Substitutions in a minibinder against an MmcQ-like protein

The target is an MmcQ-like protein from Bacteroidota, or possibly one domain of it. The binding site spans several strands, a short helical stretch and neighboring loops, one of them rich in aromatic and acidic side chains.

Target sequence: MYIERLREYCLSLPHVLESFPFDETTLVFKVGGKIFALIGLEHSPGYICLKCDPDEAIRLREHYSAVEAAYHMNKTHWNGITLGRDMPLEEVKRWVKHSYDLVYSRLSKQARQALIDNTTTQ

Starting sequence of the 71-residue minibinder: MPRRGRSVPREDRIAFWEALRHGSPEEFRRALARELQAAKRYGHFTEELVEAVVELFPSVSREDIEEMVSQ

This is the structural model for those sequences.
């Protein structure tokens, strides 16, 4: 299933934590305490929300029927992607990585240092 | 998957995701309030949940959350 592949990919990225803050059906991935991906596990078809560079978000929504603005999450910076439509899974992974990178790059110096320190002591 | 207490009914979770994707701002806030009230009723109302809501939904403050669950 695409959801399980995406979950595995998210967890393969450095310092990623998985959590279920709402209940067991809403999956959240964080880096440095900040959310970069949100998955509705009982949503059918599969659905993932990702941060995206604003210009790229517009291009994706114009190119793929699968991609829509995540209106309630800040439509300028978040897209929702319906899985199994016109975006291949490998491209969805690239946009997962893109979201991760945006979040990581905006972490405070202290948050980045905490991630480095935790890695060296474990 | 780890769970603490009982979950919300499946119909309410489906309605939340529909409101998140397609709902008006009013429909979304009502659906969110139901989710938060259910979390409190079933023992899932944690600081982690509050932090996630505030981070994911910029129009929702911690004060808004407290009002939603204090009904």
């Amino acid at each position: 299933m695409y959801i399980e592949r995406l979950r595995e990919y998210c967890l393969s990225l450095p310092h990623v934590l998985e959590s279920f803050p709402f209940d067991e059906t809403t999956l959240v991935f964080k880096v440095g305490g900040k959310i970069f991906a949100l998955i509705g596990l009982e949503h059918s078809p599969g659905y993932i929300c990702l941060k995206c560079d604003p210009d790229e978000a517009i291009r994706l929504r114009e190119h793929y029927s699968a991609v829509e603005a995540a209106y309630h999450m800040n439509k300028t910076h978040w897209n929702g992607i319906t899985l199994g439509r016109d975006m291949p899974l490998e491209e969805v992974k690239r946009w997962v990585k893109h979201s991760y990178d945006l979040v990581y790059s905006r972490l405070s110096k202290q948050a980045r240092q905490a991630l480095i320190d935790n890695t060296t002591t474990q | 998957m780890p769970r603490r207490g009982r979950s919300v009914p499946r119909e309410d979770r489906i309605a939340f995701w529909e409101a998140l994707r397609h709902g008006s701002p009013e429909e979304f806030r009502r659906a969110l309030a139901r989710e938060l009230q259910a979390a409190k009723r079933y023992g899932h109302f944690t600081e982690e949940l509050v932090e996630a809501v505030v981070e994911l939904f910029p129009s929702v403050s911690r004060e808004d959350i407290e009002e939603m669950v204090s009904q």

At the outset, the binder's first helix lies against the target's Leu38, Ile39, Gly40, His43 and Tyr47. Its second helix meets target His72, and its third covers target Pro21, Phe22, Lys34 and Ile35. All structures and effects on binding described here are computed predictions, not measurements. Each trial is compared with the reference, the best design so far, which is initially the starting sequence.

1. What happens on changing Leu56 to Glu in the third helix and Phe57 to Leu just beyond it? The design ranks far worse, and the starting sequence remains the reference. Leu56 normally nestles among target Phe22, Ile35, Leu38 and Trp78, while Phe57 rests on target Met73. The variant cannot be placed reliably on the target. Burying a charge in this hydrophobic patch is a likely problem, although the two substitutions are not tested separately.

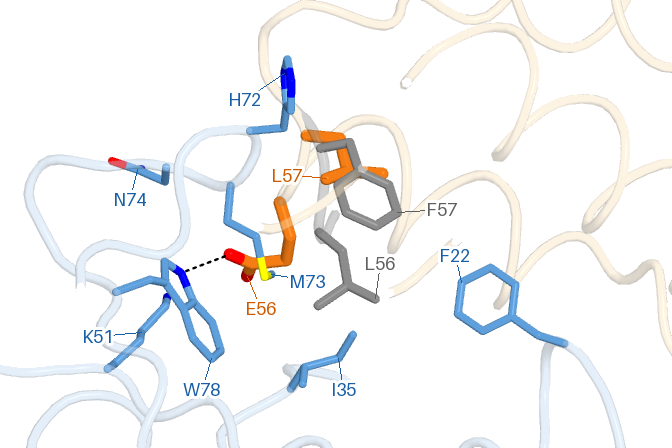
Leu56 to Glu and Phe57 to Leu, with old side chains in gray, new ones in orange, and target residues including Phe22, Ile35, Met73 and Trp78 in blue. These views use one predicted model apiece and draw its polar contacts as dashes; the text follows the consensus of the predictions, so the two can differ.

2. How do Arg13 to Lys and Trp17 to Val in the first helix fare alongside His44 to Tyr in a loop? Together they rank far worse and are dropped. Lysine keeps neither of Arg13's salt bridges to target Asp23 and Glu42. Valine only grazes target Thr26 and Gly40, where tryptophan covers a broad surface including Leu38 and Tyr47, and position 44 stays peripheral. Either loss in the first helix could explain the result.

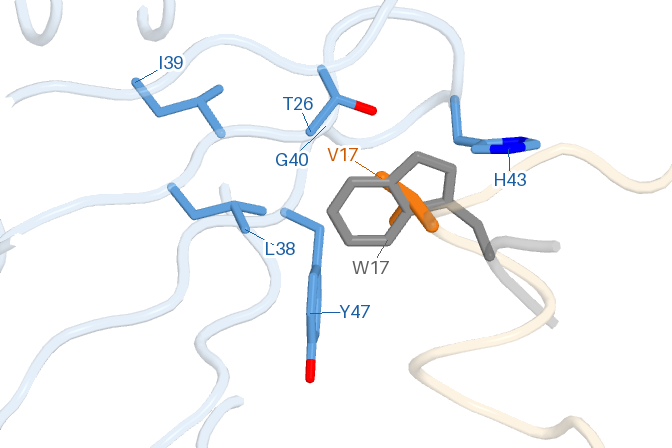
Trp17 to Val beside target Thr26, Leu38, Ile39, Gly40, His43 and Tyr47.

3. What follows from Ser24 to Thr in a loop and Glu55 to Gln in the third helix? This pair ranks better and becomes the reference. Position 24 only brushes target His72 either way. Gln55 keeps the packing against target Lys34 and Ile35 and the hydrogen bond to the Ile35 backbone, and adds one to the Gly33 backbone. Binder Glu48 also gains a salt bridge to target Lys30. An amide can donate hydrogen bonds where a carboxylate cannot, which may help, but neither substitution is isolated.

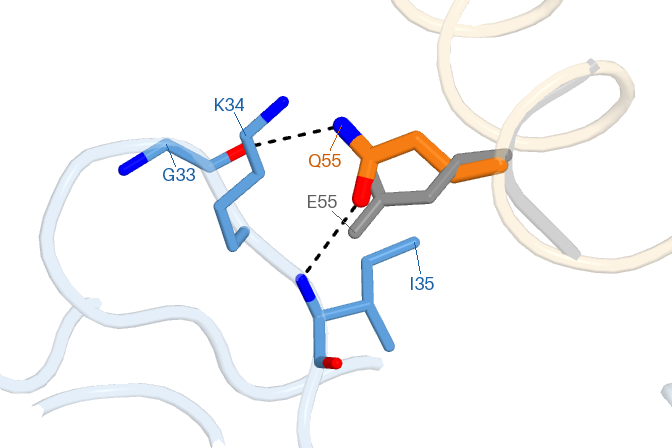
Glu55 to Gln with target Gly33, Lys34 and Ile35.

4. Where does a design stand with Arg21 to Phe and His22 to Arg in the first helix, plus Leu56 to Val in the third? It ranks far worse, so the reference holds. Phe21 lies against target Tyr47 and Cys49 but lacks arginine's hydrogen bond to His43 and salt bridge to Glu68. Arg22 takes over that bridge, apparently without making up the losses. The shorter Val56 touches target Leu38 and Met73 but no longer reaches Phe22 or Ile35.

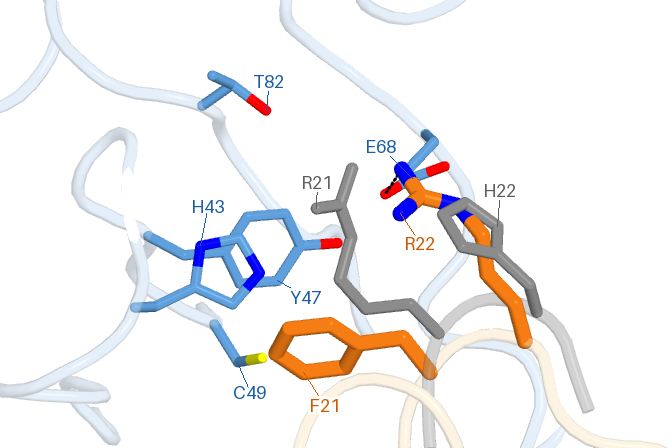
Arg21 to Phe and His22 to Arg near target His43, Tyr47, Cys49 and Glu68.

5. What is the effect of Ser7 to Asn in the opening loop with Arg21 to Tyr? The variant ranks worse and is set aside. Position 7 gives up a faint contact with target Phe22 and Asp23. Tyr21 settles against target Tyr47, Cys49 and Ala70, but the polar links to His43 and Glu68 disappear. Aromatic packing may be a poor exchange for them, though Asn7 could also contribute.

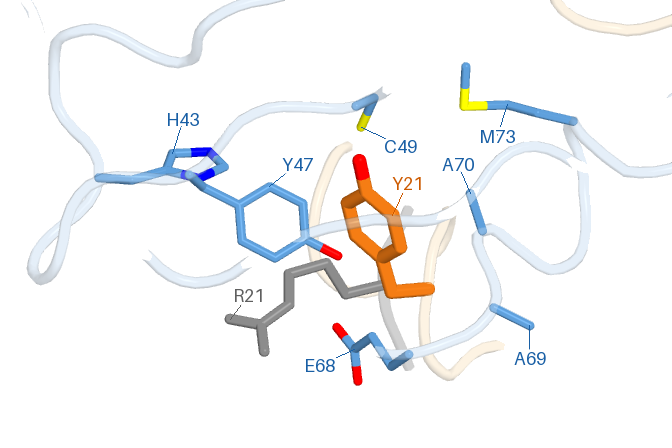
Arg21 to Tyr among target His43, Tyr47, Cys49, Glu68 and Ala70.

6. How does His44 to Asn, in the loop before the third helix, compare? It ranks better and is carried forward. Histidine has no consistent target contact in the reference, and asparagine only skims target Pro21, Phe22 and Asp23. Elsewhere, binder Ser7 and Arg13 gain hydrogen bonds to target Asp23 and Thr26 respectively, and binder Leu32 meets target Phe22, while the salt bridges from binder Arg13 to target Glu42 and binder Glu48 to target Lys30 lapse. The benefit may come indirectly, from a change in how the binder sits.

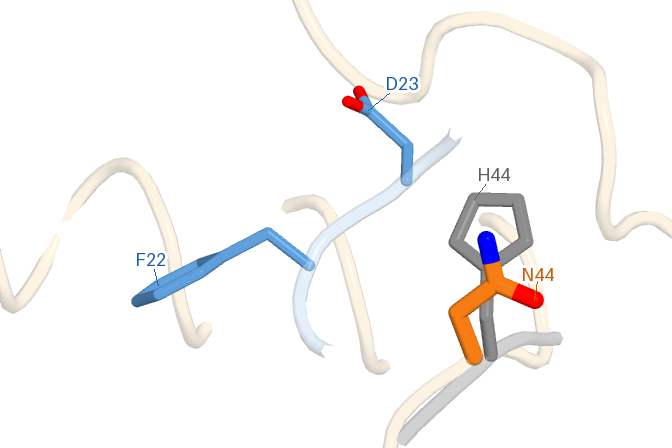
His44 to Asn with target Phe22 and Asp23.

7. What does Phe28 to Val do in the second helix? This single substitution ranks far worse, and phenylalanine stays. Both side chains touch target His72, so the contact alone does not explain the gap. A broad aromatic ring probably covers histidine better than a small branched group, and valine is also less suited to helices. The recently gained hydrogen bonds of binder Ser7 and Arg13 are lost too.

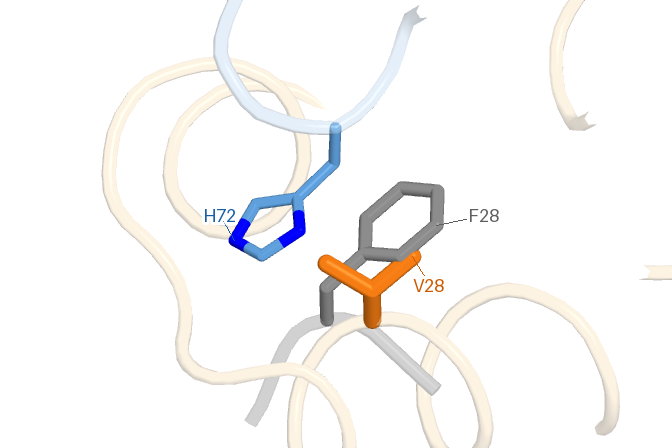
Phe28 to Val next to target His72.

8. How does the design respond to Gly5 to Leu in the opening loop? It ranks worse, leaving the reference unchanged. Glycine sits at the edge of target Asp23 and Glu24, whereas leucine finds no lasting partner. Binder Ser7 and Arg13 lose their polar links to target Asp23, although salt bridges form elsewhere. Glycine's flexibility may let this loop follow the target's surface.

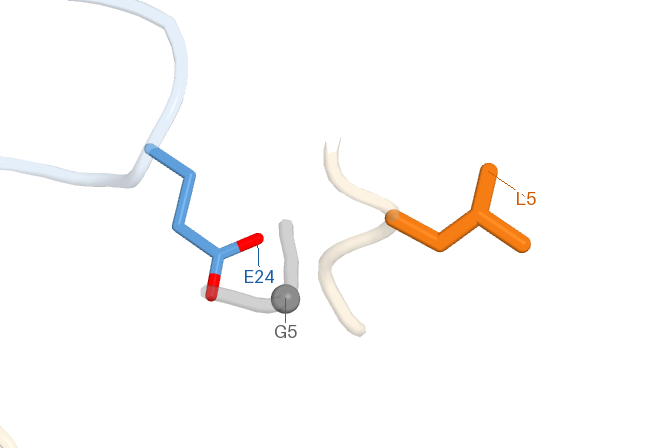
Gly5 to Leu near target Glu24.

9. What comes of Arg21 to Leu on its own? The result ranks far worse and is discarded. Leucine keeps contact with target Tyr47 but loses both the packing and the hydrogen bond at His43, along with the salt bridge to Glu68. With no other substitution involved, this suggests that the site favors arginine's reach and charged tip over hydrophobic contact alone, in keeping with the Phe and Tyr variants.

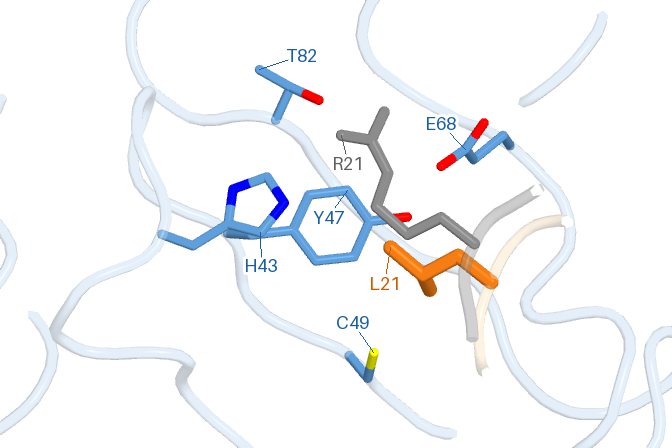
Arg21 to Leu with target His43, Tyr47, Cys49 and Glu68.

10. How do Arg4 to Tyr in the opening loop and Phe16 to Tyr in the first helix perform? They rank far worse, and neither is kept. Tyr4 lies against target Phe20, which arginine only brushes, while position 16 stays in marginal contact with target Phe22. Binder Ser7 and Arg13 lose their polar links to target Asp23, and Arg13 engages target Glu42 instead. These shifts do not clearly account for so large a drop or show which tyrosine is responsible.

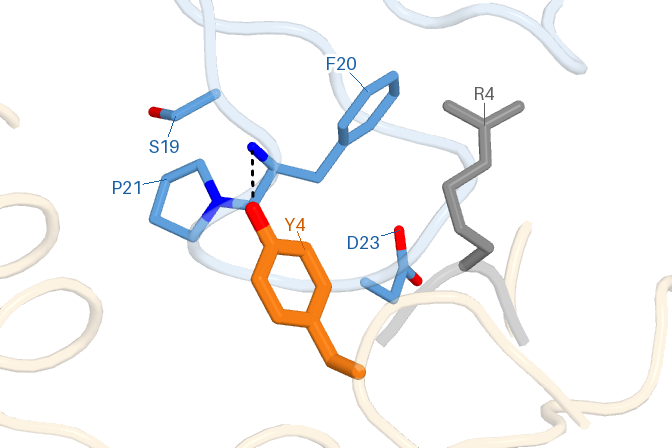
Arg4 to Tyr near target Ser19, Phe20, Pro21 and Asp23, with the old binder superimposed on the new pose.

11. What happens with the charge reversal Arg10 to Glu in the first helix? The design ranks worse, so arginine is retained. Either residue makes only glancing contact with target Glu42, but a carboxylate is plausibly less welcome near that acid. Binder Arg6 also loses its salt bridge to target Glu42, though Arg13 gains one, and binder Glu35 comes close to the similarly charged target Asp23.

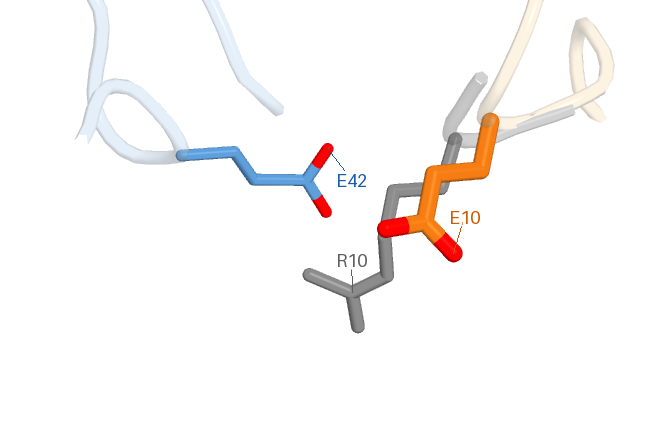
Arg10 to Glu beside target Glu42.

12. Where do Trp17 to Phe and the reversion Gln55 to Glu leave the design? It ranks far worse than the reference, which stands. Phe17 keeps all of tryptophan's packing partners and adds target Thr26, though its ring is smaller. Glu55 loses the hydrogen bonds to the backbone of target Gly33 and Ile35 and scarcely reaches Lys34. The clearer loss is at position 55, but either substitution may carry a cost.

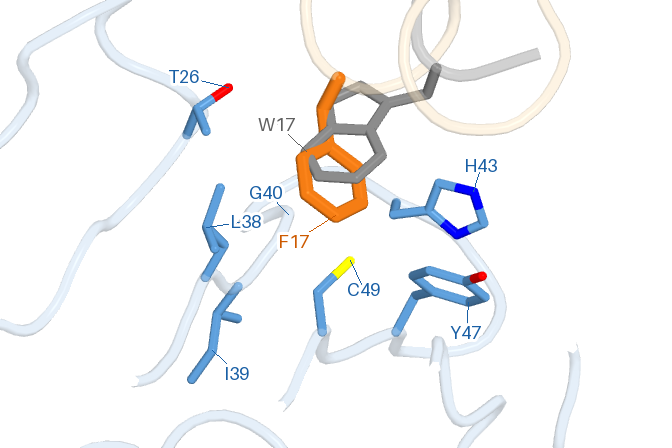
Trp17 to Phe against target Thr26, Leu38, Ile39, Gly40, His43 and Tyr47.

13. How does Phe28 to Arg fare? It ranks far worse and is not adopted. Arginine keeps the contact with target His72 and extends to Tyr71, while binder Arg6 and Ser7 lose their links to target Glu42 and Asp23. Taken with the valine result, this suggests that an aromatic ring at position 28 offers something that simply touching the target does not, perhaps a better fit or support for the binder's fold.

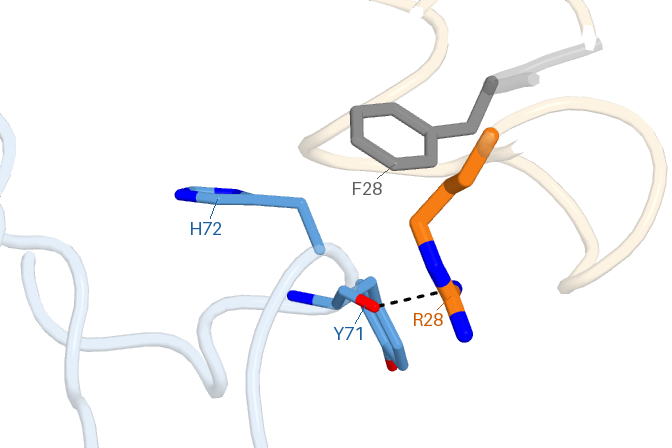
Phe28 to Arg with target Tyr71 and His72.

14. What results from Arg13 to Tyr and Leu20 to Asp in the first helix, combined with Gln55 to Glu? The combination ranks far worse and is dropped. Tyr13 rests on target Asp23 but gives up the salt bridge there and the hydrogen bonds to Thr25 and Thr26. Asp20 gains a hydrogen bond to the backbone of target His72, which leucine hardly reaches. Glu55 keeps its bond to target Ile35 but loses the one to Gly33. The polar losses plausibly outweigh the gain.

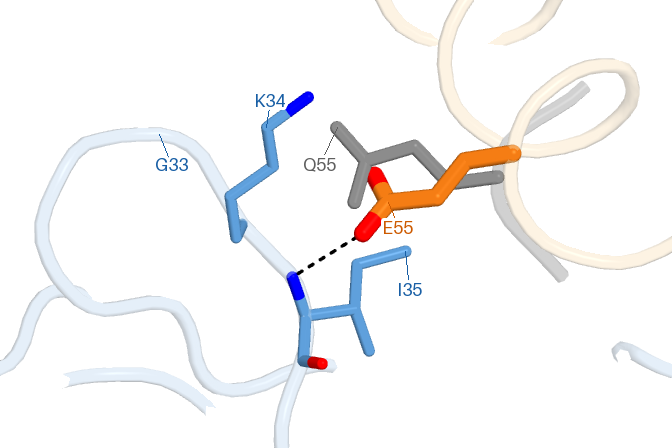
Gln55 to Glu alongside target Gly33, Lys34 and Ile35.

15. What about Met1 to Gln at the chain's start, Glu18 to Arg in the first helix and Glu35 to Gln in the second? This design ranks better and takes over as the reference. Positions 1 and 18 have no stable target contact before or after. Glu35 lies against target Phe22, whereas Gln35 hydrogen bonds to Asp23, on which binder Val8 and Arg13 now also rest. Binder Ser7 switches from target Asp23 to Glu24. Removing negative charge may suit this acidic loop, but no single substitution can be credited.

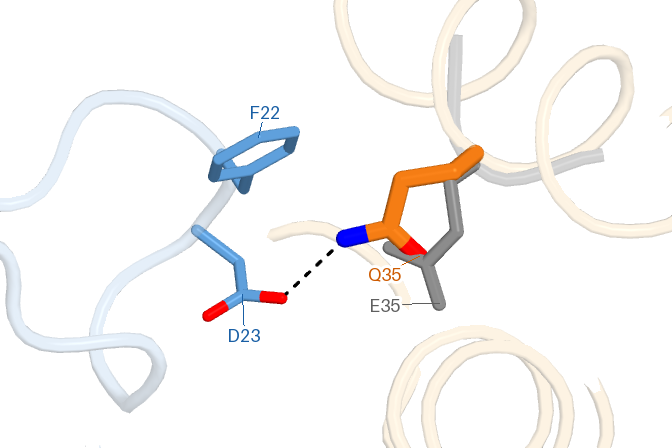
Glu35 to Gln near target Phe22 and Asp23.

16. How do Trp17 to Thr and Arg21 to Leu work out with Leu49 to Phe in the third helix? They rank far worse, and the reference is kept. Thr17 hydrogen bonds to target Thr25 and Thr26 but forfeits tryptophan's extensive packing. Leu21 still touches target His43 and Tyr47, without the hydrogen bond to His43 or the bridge to Glu68. Phe49 meets target Pro21 and Phe22 as leucine does, so the first-helix losses are the likelier cause.

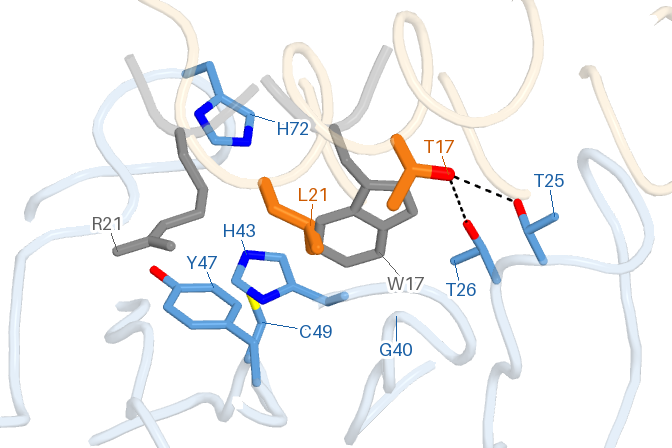
Trp17 to Thr and Arg21 to Leu with target Thr25, Thr26, Gly40, His43 and Tyr47.

The best design overall comes from trial 15. It carries Met1 to Gln, Glu18 to Arg, Ser24 to Thr, Glu35 to Gln, His44 to Asn and Glu55 to Gln. It ranks far better than the start, and its interface is predicted with confidence.

Final sequence: QPRRGRSVPREDRIAFWRALRHGTPEEFRRALARQLQAAKRYGNFTEELVEAVVQLFPSVSREDIEEMVSQ

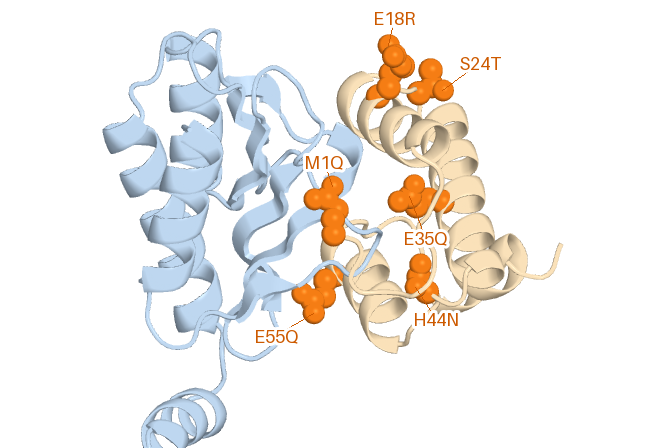
The whole final complex, with the target in pale blue, the binder in pale orange and side chains that differ from the start as orange spheres.

The predictions favor a binder with large hydrophobic anchors. Trp17 spreads over target Leu38, Ile39, Gly40, His43 and Tyr47, Phe28 sets an aromatic ring against target His72, and Leu56 fills the patch around target Phe22, Ile35 and Trp78. Binder Leu49, Ala52, Val53 and Phe57 add further cover over target Phe22. The evidence is direct for Phe28, while Trp17 and Leu56 are only changed together with other positions.

Around these anchors, the predictions favor arginine at binder position 21, reaching target His43 and Glu68, and at positions 10 and 13, near the target's acidic loops. Neutral amides appear to suit position 55, beside the backbone of target Gly33 and Ile35, and positions 35 and 44, near target Asp23. Glycine is preferred to leucine at position 5. The changes to avoid, on these predictions, are shrinking or charging the anchors, trading the arginines' polar links for packing alone, and adding negative charge near target Asp23 or Glu42.